A minibinder for an FMN-binding negative transcriptional regulator

The starting design is a 77-residue minibinder that lays its β-strands against an FMN-binding negative transcriptional regulator from Gammaproteobacteria. All structures and binding effects described here are predicted, not measured.

Target sequence: MYLPNHFQSEDLDQIRSFLQQHYFGLLLSNSPDLYYSPLPFLMDWQEDHLTVFCHLARNNPQLKQLNEQQVQIVIMGPHAFVAADCYGDEQAVSTWNYSLVELKGTAFALDTAQTLALVRRQESFSAPGMLQAADYQQKLVNGICGVRIEISSIVGKMKLSQNKSAEQRQKVGDYLQATEQPQSVWQLMQQLALYQSN

Starting design: GKELYFTVFSFFQYDKNDKKHLYVEVTVQEDPDDDEDASLFYAEVEIPPGVKSSDIEVVVEATEEDGVITAEITVTQ

Computed backbone of the complex, before any changes:
């Protein structure tokens, strides 16, 4: 992905903080065919080294090309349109602010026991205090395969008006605070007539 | 007691308060090929700042008495 250098970050503290809040993304592979899968990822940190875990359905064709292969992960964070008018400057140009983390590494398929441990941890992470019976989780693992990814490259790609003056960035922040709409799954479900709220 | 087989899985993760934790799962079983009868044991320990992951030791002690498996998980630095 192209991005000018002043929008890239390798600050691991910033990236770690981002990944605590944003861990759903795309697993990309291209050996030999281009596949992608939208997946939740689990982060395992040892100092500055990151190992990432996910799981795929066993019938997902991407799974056949993952073991010992290079992969990329893209995790999108917040994004928003910034209207030029927020500056009060007739010469300004509208743009999009956005955020993501790009991870590159080598993928390894997990065995059944490792896959079970991963799924149990991911569920506990996503819904603390809500554990499922071991028997139910065992039945789930028969249809999935866990994947461990040893990360070799971590880059934050943030376009957040860093090229603007401090005064201009305050105007952007005020504009976004007044105009930005939360994206929500339940609202999309309602828009698609899959849910009716009262 | 009987001979017991166990497997240890662990993950170092940060919580929403930027605190580092070690999450440990131990699976204990009498038959290494029968995962459906395995007993599960868990530990979660906050890791103080500056402690290296390589300096952490996980020790598991498991016993079986009258068909009941118990395990103690100790995490030391």
């Amino acid at each position: 992905m192209y991005l000018p250098n002043h929008f890239q970050s390798e600050d691991l503290d910033q990236i770690r903080s981002f990944l605590q809040q944003h861990y759903f993304g795309l697993l990309l592979s291209n050996s030999p065919d281009l596949y992608y899968s939208p997946l939740p990822f689990l982060m395992d940190w040892q100092e500055d080294h990151l190992t990432v875990f996910c799981h795929l359905a066993r019938n997902n064709p991407q799974l056949k090309q993952l073991n010992e292969q290079q992969v990329q992960i893209v995790i999108m964070g917040p994004h928003a349109f910034v209207a030029a008018d927020c500056y009060g400057d007739e010469q300004a140009v509208s743009t999009w602010n956005y955020s993501l983390v790009e991870l590159k590494g080598t993928a390894f398929a997990l065995d059944t026991a490792q896959t079970l441990a991963l799924v149990r941890r991911q569920e506990s992470f996503s819904a603390p205090g809500m554990l499922q019976a071991a028997d139910y989780q065992q039945k789930l693992v028969n249809g999935i395969c866990g994947v461990r990814i040893e990360i070799s490259s971590i880059v934050g790609k943030m376009k957040l008006s860093q090229n603007k003056s401090a005064e201009q960035r305050q105007k952007v922040g005020d504009y976004l605070q007044a105009t930005e709409q939360p994206q929500s799954v339940w609202q999309l479900m309602q828009q698609l007539a899959l849910y009716q709220s009262n | 007691g009987k001979e017991l087989y166990f497997t240890v899985f662990s993950f170092f993760q940060y919580d929403k308060n930027d605190k580092k934790h070690l999450y440990v799962e131990v699976t204990v079983q009498e038959d290494p090929d029968d995962d459906e009868d395995a007993s599960l044991f868990y530990a979660e320990v906050e890791i103080p700042p500056g402690v290296k992951s390589s300096d952490i030791e996980v020790v598991v002690e498991a016993t079986e008495e009258d068909g009941v498996i118990t395990a103690e998980i100790t995490v030391t630095q």

The binder's first strand runs beside target residues L42 to Q46, forming backbone hydrogen bonds and setting its F11 against the target's L42, D44, F53 and R121. The second and third strands face the target helix bearing A117 and R120. Each mutant is made from, and compared with, the best design so far. Edited positions always belong to the binder, and the residues they contact to the target.

The first mutant combines F to I at position 12 with K to R at position 52. F12 rests on Q46 and hydrogen-bonds through its backbone to D44 and W45, while K52 grazes E47. Predicted binding is much weaker, and no reliable pose emerges. Isoleucine may fail to reach Q46, though either edit could be responsible.

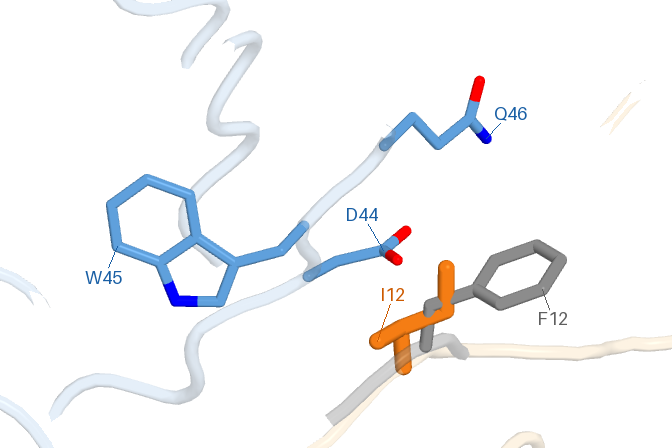
F to I at position 12, overlaid on the earlier pose beside D44, W45 and Q46, with the old side chain gray, the new orange and target residues blue. Only one of the repeated predictions is pictured each time, with dashes for its possible hydrogen bonds; the text follows the consensus of the predictions, so the two can differ.

Next come F to W at position 9 and E to V at position 25. F9 lies against A113, Q114 and A117; E25 touches A117 and forms a salt bridge with R120. The calculation strongly disfavors the pair and cannot place the binder with confidence. Added bulk and lost charge may both contribute.

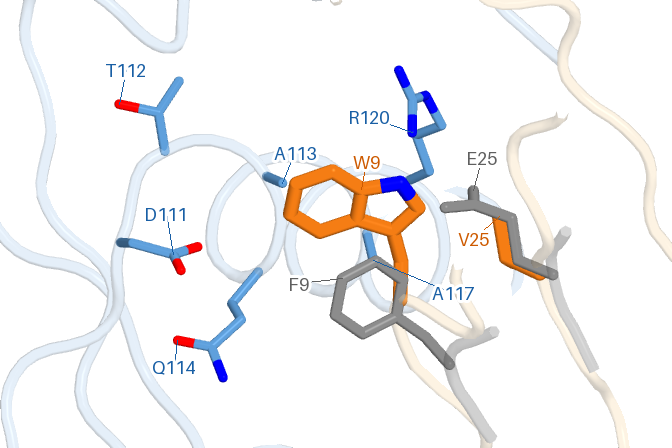
F to W at position 9 and E to V at position 25, overlaid on the earlier pose near target A113, Q114, A117 and R120.

F to I at position 9 is paired with Y to Q at position 14, replacing one ring on the helix around A117 and another against R16, Q20 and W45. Predicted binding is sharply reduced, with no dependable pose. The first strand plausibly loses too much packing surface.

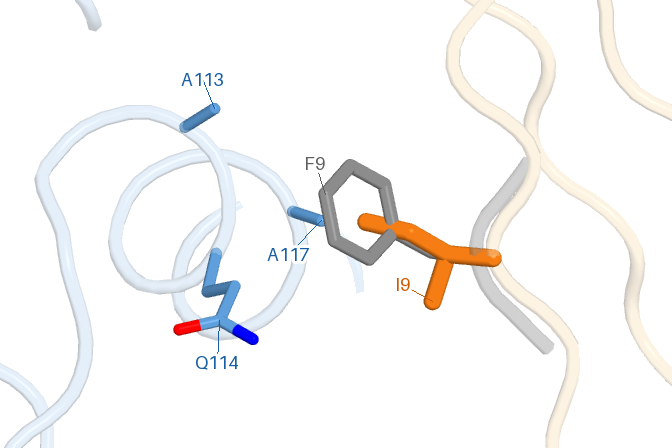
F to I at position 9, overlaid on the earlier pose near target A113, Q114 and A117.

S to Y at position 53 changes a loop serine that touches Q46 and hydrogen-bonds to E47. This mutant greatly underperforms in silico, and its placement is uncertain. A bulky tyrosine probably cannot reproduce serine's close polar fit.

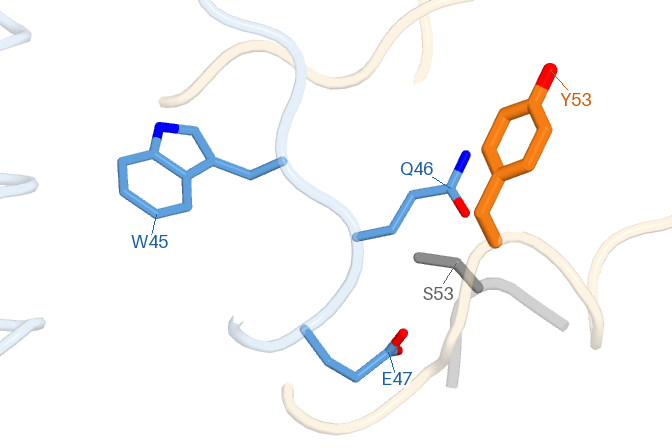
S to Y at position 53, overlaid on the earlier pose beside target W45, Q46 and E47.

D to I at position 35, in a loop, accompanies Y to D at position 42, on the third strand. The old residues only brush Q138 and R120, respectively. Predicted binding is much stronger, and both edits are kept. I35 nestles among T112, A113, L116 and V141, its backbone hydrogen-bonding to Q138, while D42 forms a salt bridge with R120. Binder F9 now also reaches F53 and L110, although some contacts with target Q20 and D44 lapse. Nonpolar burial and charge pairing are both plausible causes, and their shares cannot be separated.

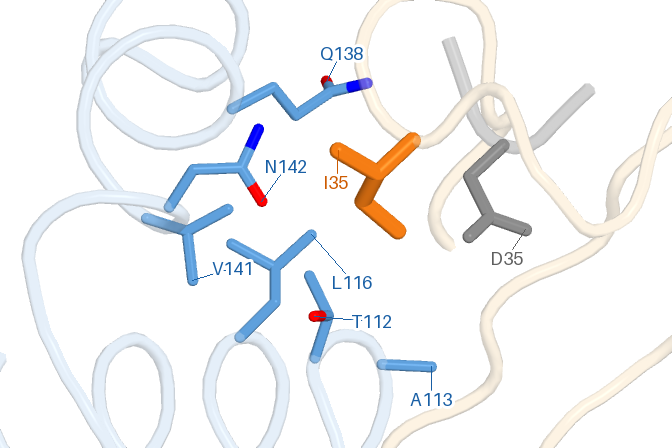
D to I at position 35, with target T112, A113, L116, Q138 and V141.

Another mutant carries F to L at position 9 and E to P at position 25. F9 now contacts F53, L110, Q114 and A117, and E25 still pairs with R120. The predicted effect is strongly negative, leaving no trustworthy pose. Proline lacks both the charge and a backbone amide hydrogen, so it may disturb the second strand; leucine's part is unknown.

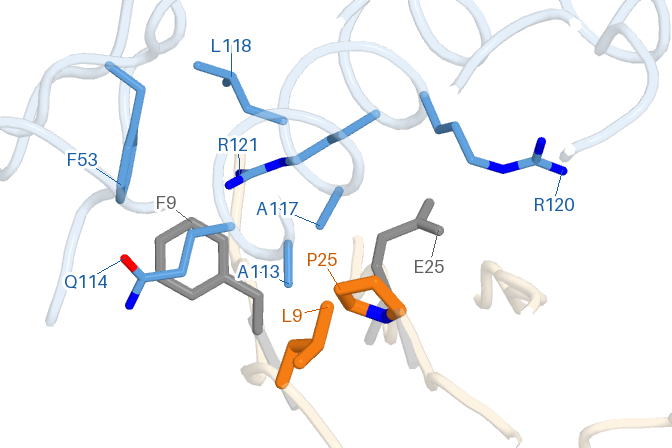
F to L at position 9 and E to P at position 25, with target F53, Q114, A117 and R120.

F to I at position 12 returns, alongside D to Y at position 37. F12 leans on Q46, whereas loop residue D37 hardly meets Q138. Predicted binding is reduced. I12 keeps the backbone bonds but trades Q46 for W45, Y37 stays peripheral, and binder K20 loses a salt bridge to E47. Altered packing along the target strand is a possible cause.

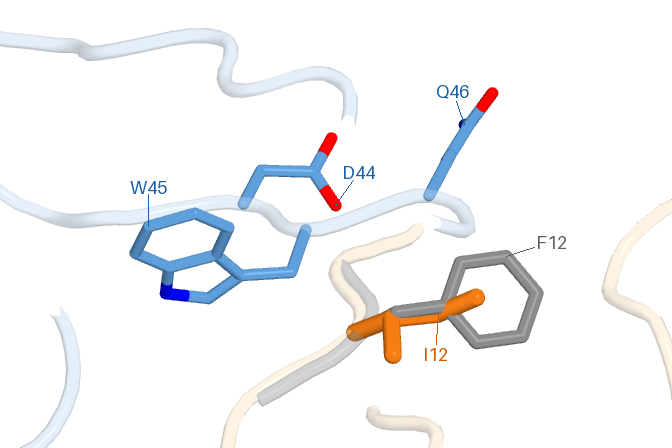
F to I at position 12, with target D44, W45 and Q46.

D to A at position 15 and A to T at position 38 alter residues whose backbones hydrogen-bond to Q20 and Q138, respectively. The mutant is heavily disfavored by the calculation and has no well-defined pose. Since both contacts use the backbone, they do not readily explain the result.

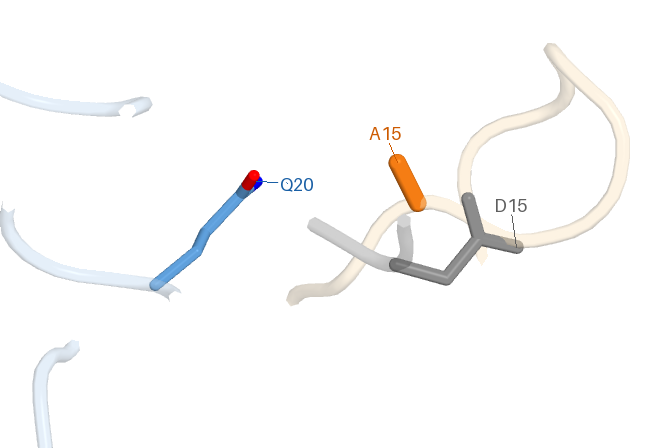
D to A at position 15, overlaid on the earlier pose beside target Q20.

F to W at position 9 now appears alone, enlarging the ring that sits among F53, L110, Q114 and A117. It underperforms in silico. W9 retains the first three partners and reaches R148 but leaves A117, suggesting that the larger ring fits less well against the helix.

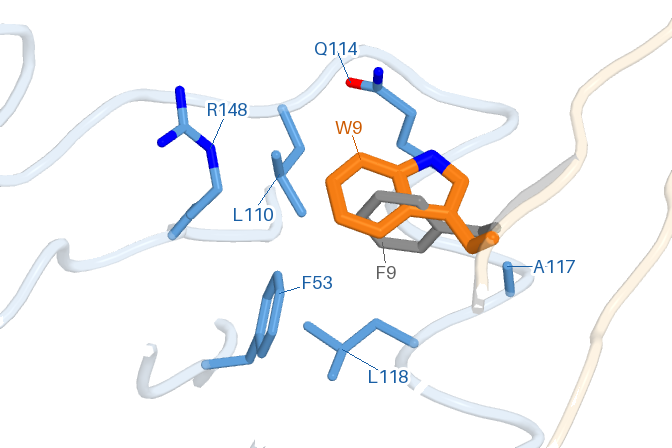
F to W at position 9, with target F53, L110, Q114, A117 and R148.

F to R at position 12 and E to V at position 25 replace the ring on Q46 and an acid paired with R120. Predicted binding is essentially unchanged, and neither edit is kept. R12 preserves the backbone bonds and Q46 contact and adds a salt bridge to D44; V25 touches A117 but gives up R120. One salt bridge may compensate for the other.

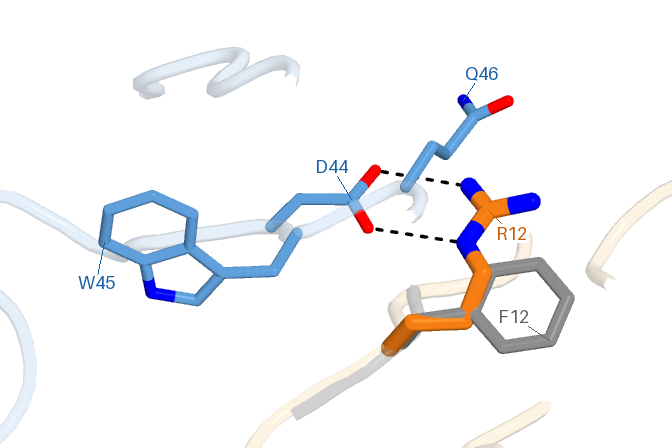
F to R at position 12, with target D44, W45 and Q46.

M is the next residue tried in the site lined by F53, L110, Q114 and A117, through the single edit F to M at position 9. Predicted binding is improved, and the edit is carried forward. M9 contacts F53, Q114 and A117 but not L110. Its flexible, unbranched chain probably adapts to this site better than a rigid ring.

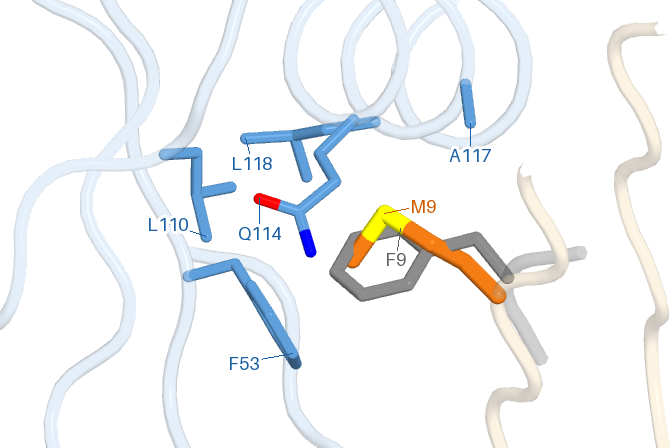
F to M at position 9, with target F53, L110, Q114 and A117.

Y to M at position 14 comes with S to Q at position 53. Y14 lies against R16, Q20 and W45, and S53 against Q46 and E47. Predicted binding is far weaker, and the binder's position is unresolved. Losing the ring, lengthening the serine, or both could account for this, in line with earlier mutants at these positions.

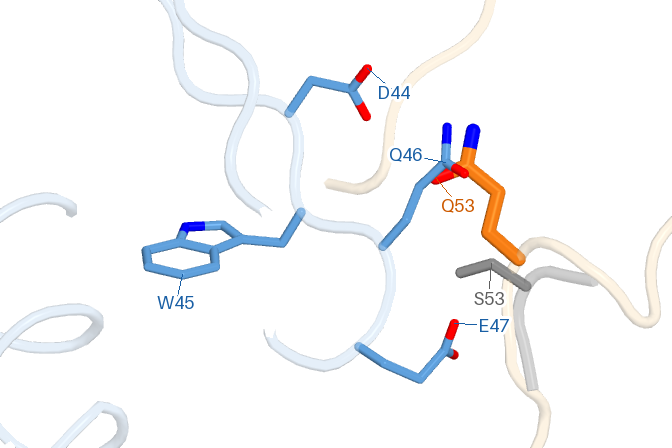
S to Q at position 53, overlaid on the earlier pose near target Q46 and E47.

Q to F at position 13 replaces a first-strand glutamine that touches L42 and hydrogen-bonds to R121 and the backbone of M43. The predicted effect is large and negative, with no credible pose. Phenylalanine's side chain can make neither hydrogen bond, which likely explains the loss.

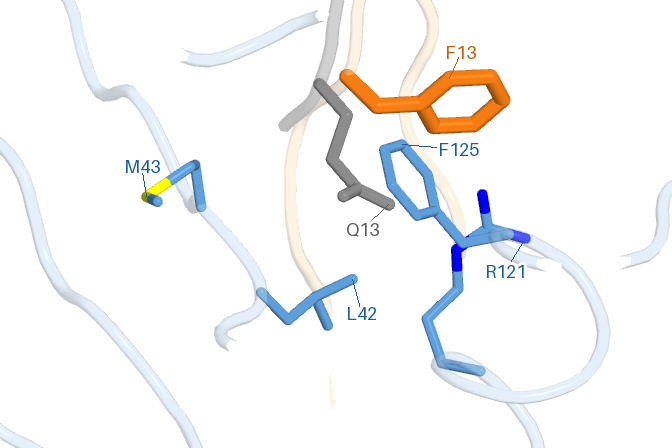
Q to F at position 13, overlaid on the earlier pose near target L42, M43, R121 and F125.

F to S at position 12 is combined with E to D at position 36. F12 lies along D44, W45 and Q46, and the backbone of E36 bonds to Q138. The mutant underperforms in silico by a wide margin. S12 has no lasting contact, and D36 skims T95, K159 and N163, outside the original site. The binder appears to shift, perhaps because serine offers too little packing.

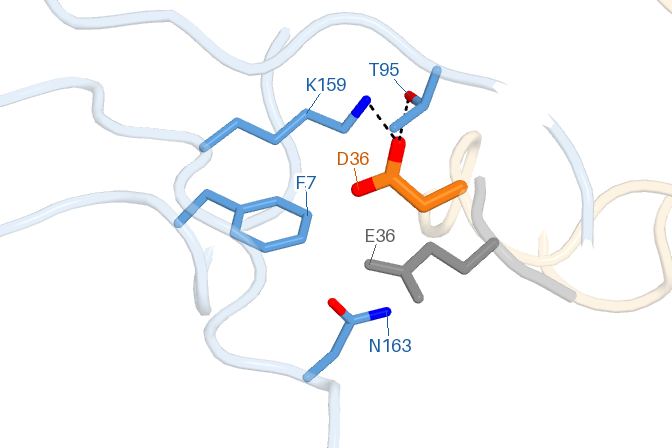
E to D at position 36, with the old binder overlaid on the new pose near target T95, K159 and N163.

E to V at position 25 recurs with S to D at position 53, changing partners of R120 and E47, respectively. Predicted binding is greatly reduced, and no pose is convincing. Aspartate may repel E47, compounding the loss of a salt bridge to R120.

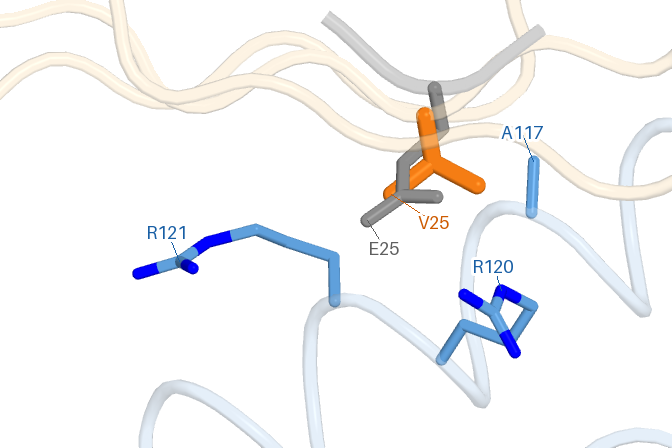
E to V at position 25, overlaid on the earlier pose near target A117, R120 and R121.

F to V at position 6 joins T to V at position 27. F6 makes no persistent target contact, while T27, on the second strand, touches A113. The mutant outperforms the best design so far in silico, and both edits stay. V6 remains out of contact, but V27 covers A113, L116 and A117, and binder E25 and K52 gain contacts with R121 and E47, respectively. Exchanging a hydroxyl for a methyl likely suits this nonpolar patch, though V6 could contribute indirectly.

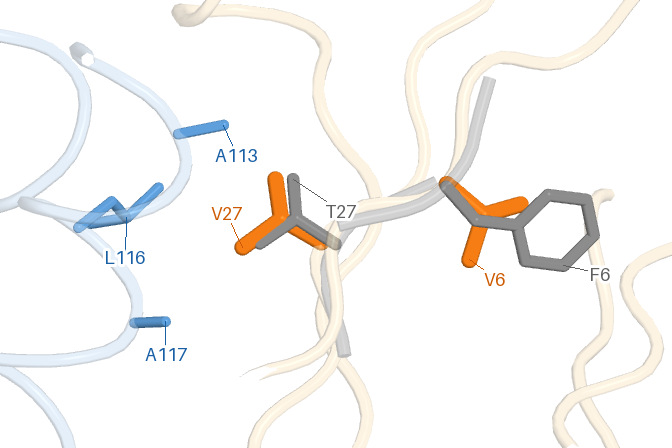
T to V at position 27 and F to V at position 6, with target A113, L116 and A117.

This mutant is the best overall, carrying V6, M9, V27, I35 and D42, and its predicted binding is far stronger than that of the starting design.

Final design: GKELYVTVMSFFQYDKNDKKHLYVEVVVQEDPDDIEDASLFDAEVEIPPGVKSSDIEVVVEATEEDGVITAEITVTQ

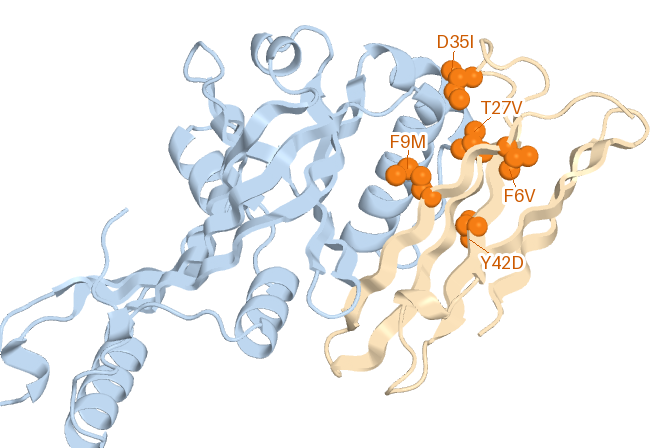
The final complex, with the target pale blue, the binder pale orange and side chains that differ from the start as orange spheres.

Against this target, the predictions favor a binder that pairs a strand with target residues 42 to 46 and covers the neighboring helix with aliphatic side chains. On the binder, that means flexible methionine at position 9 and, on the evidence of paired edits, valine at 27 and isoleucine at 35, with acids at 25 and 42 facing target R120. Binder F11 sits centrally but is never varied.

Along the target strand, the calculations favor a hydrogen-bonding glutamine at binder position 13 and a small serine at 53. Paired edits also suggest keeping tyrosine at 14 and, at 12, a side chain that reaches target Q46, such as phenylalanine or arginine. The predictions argue against tryptophan at 9, phenylalanine at 13 and tyrosine at 53 and, less directly, against short or β-branched residues at 12, proline at 25 and an acid beside target E47.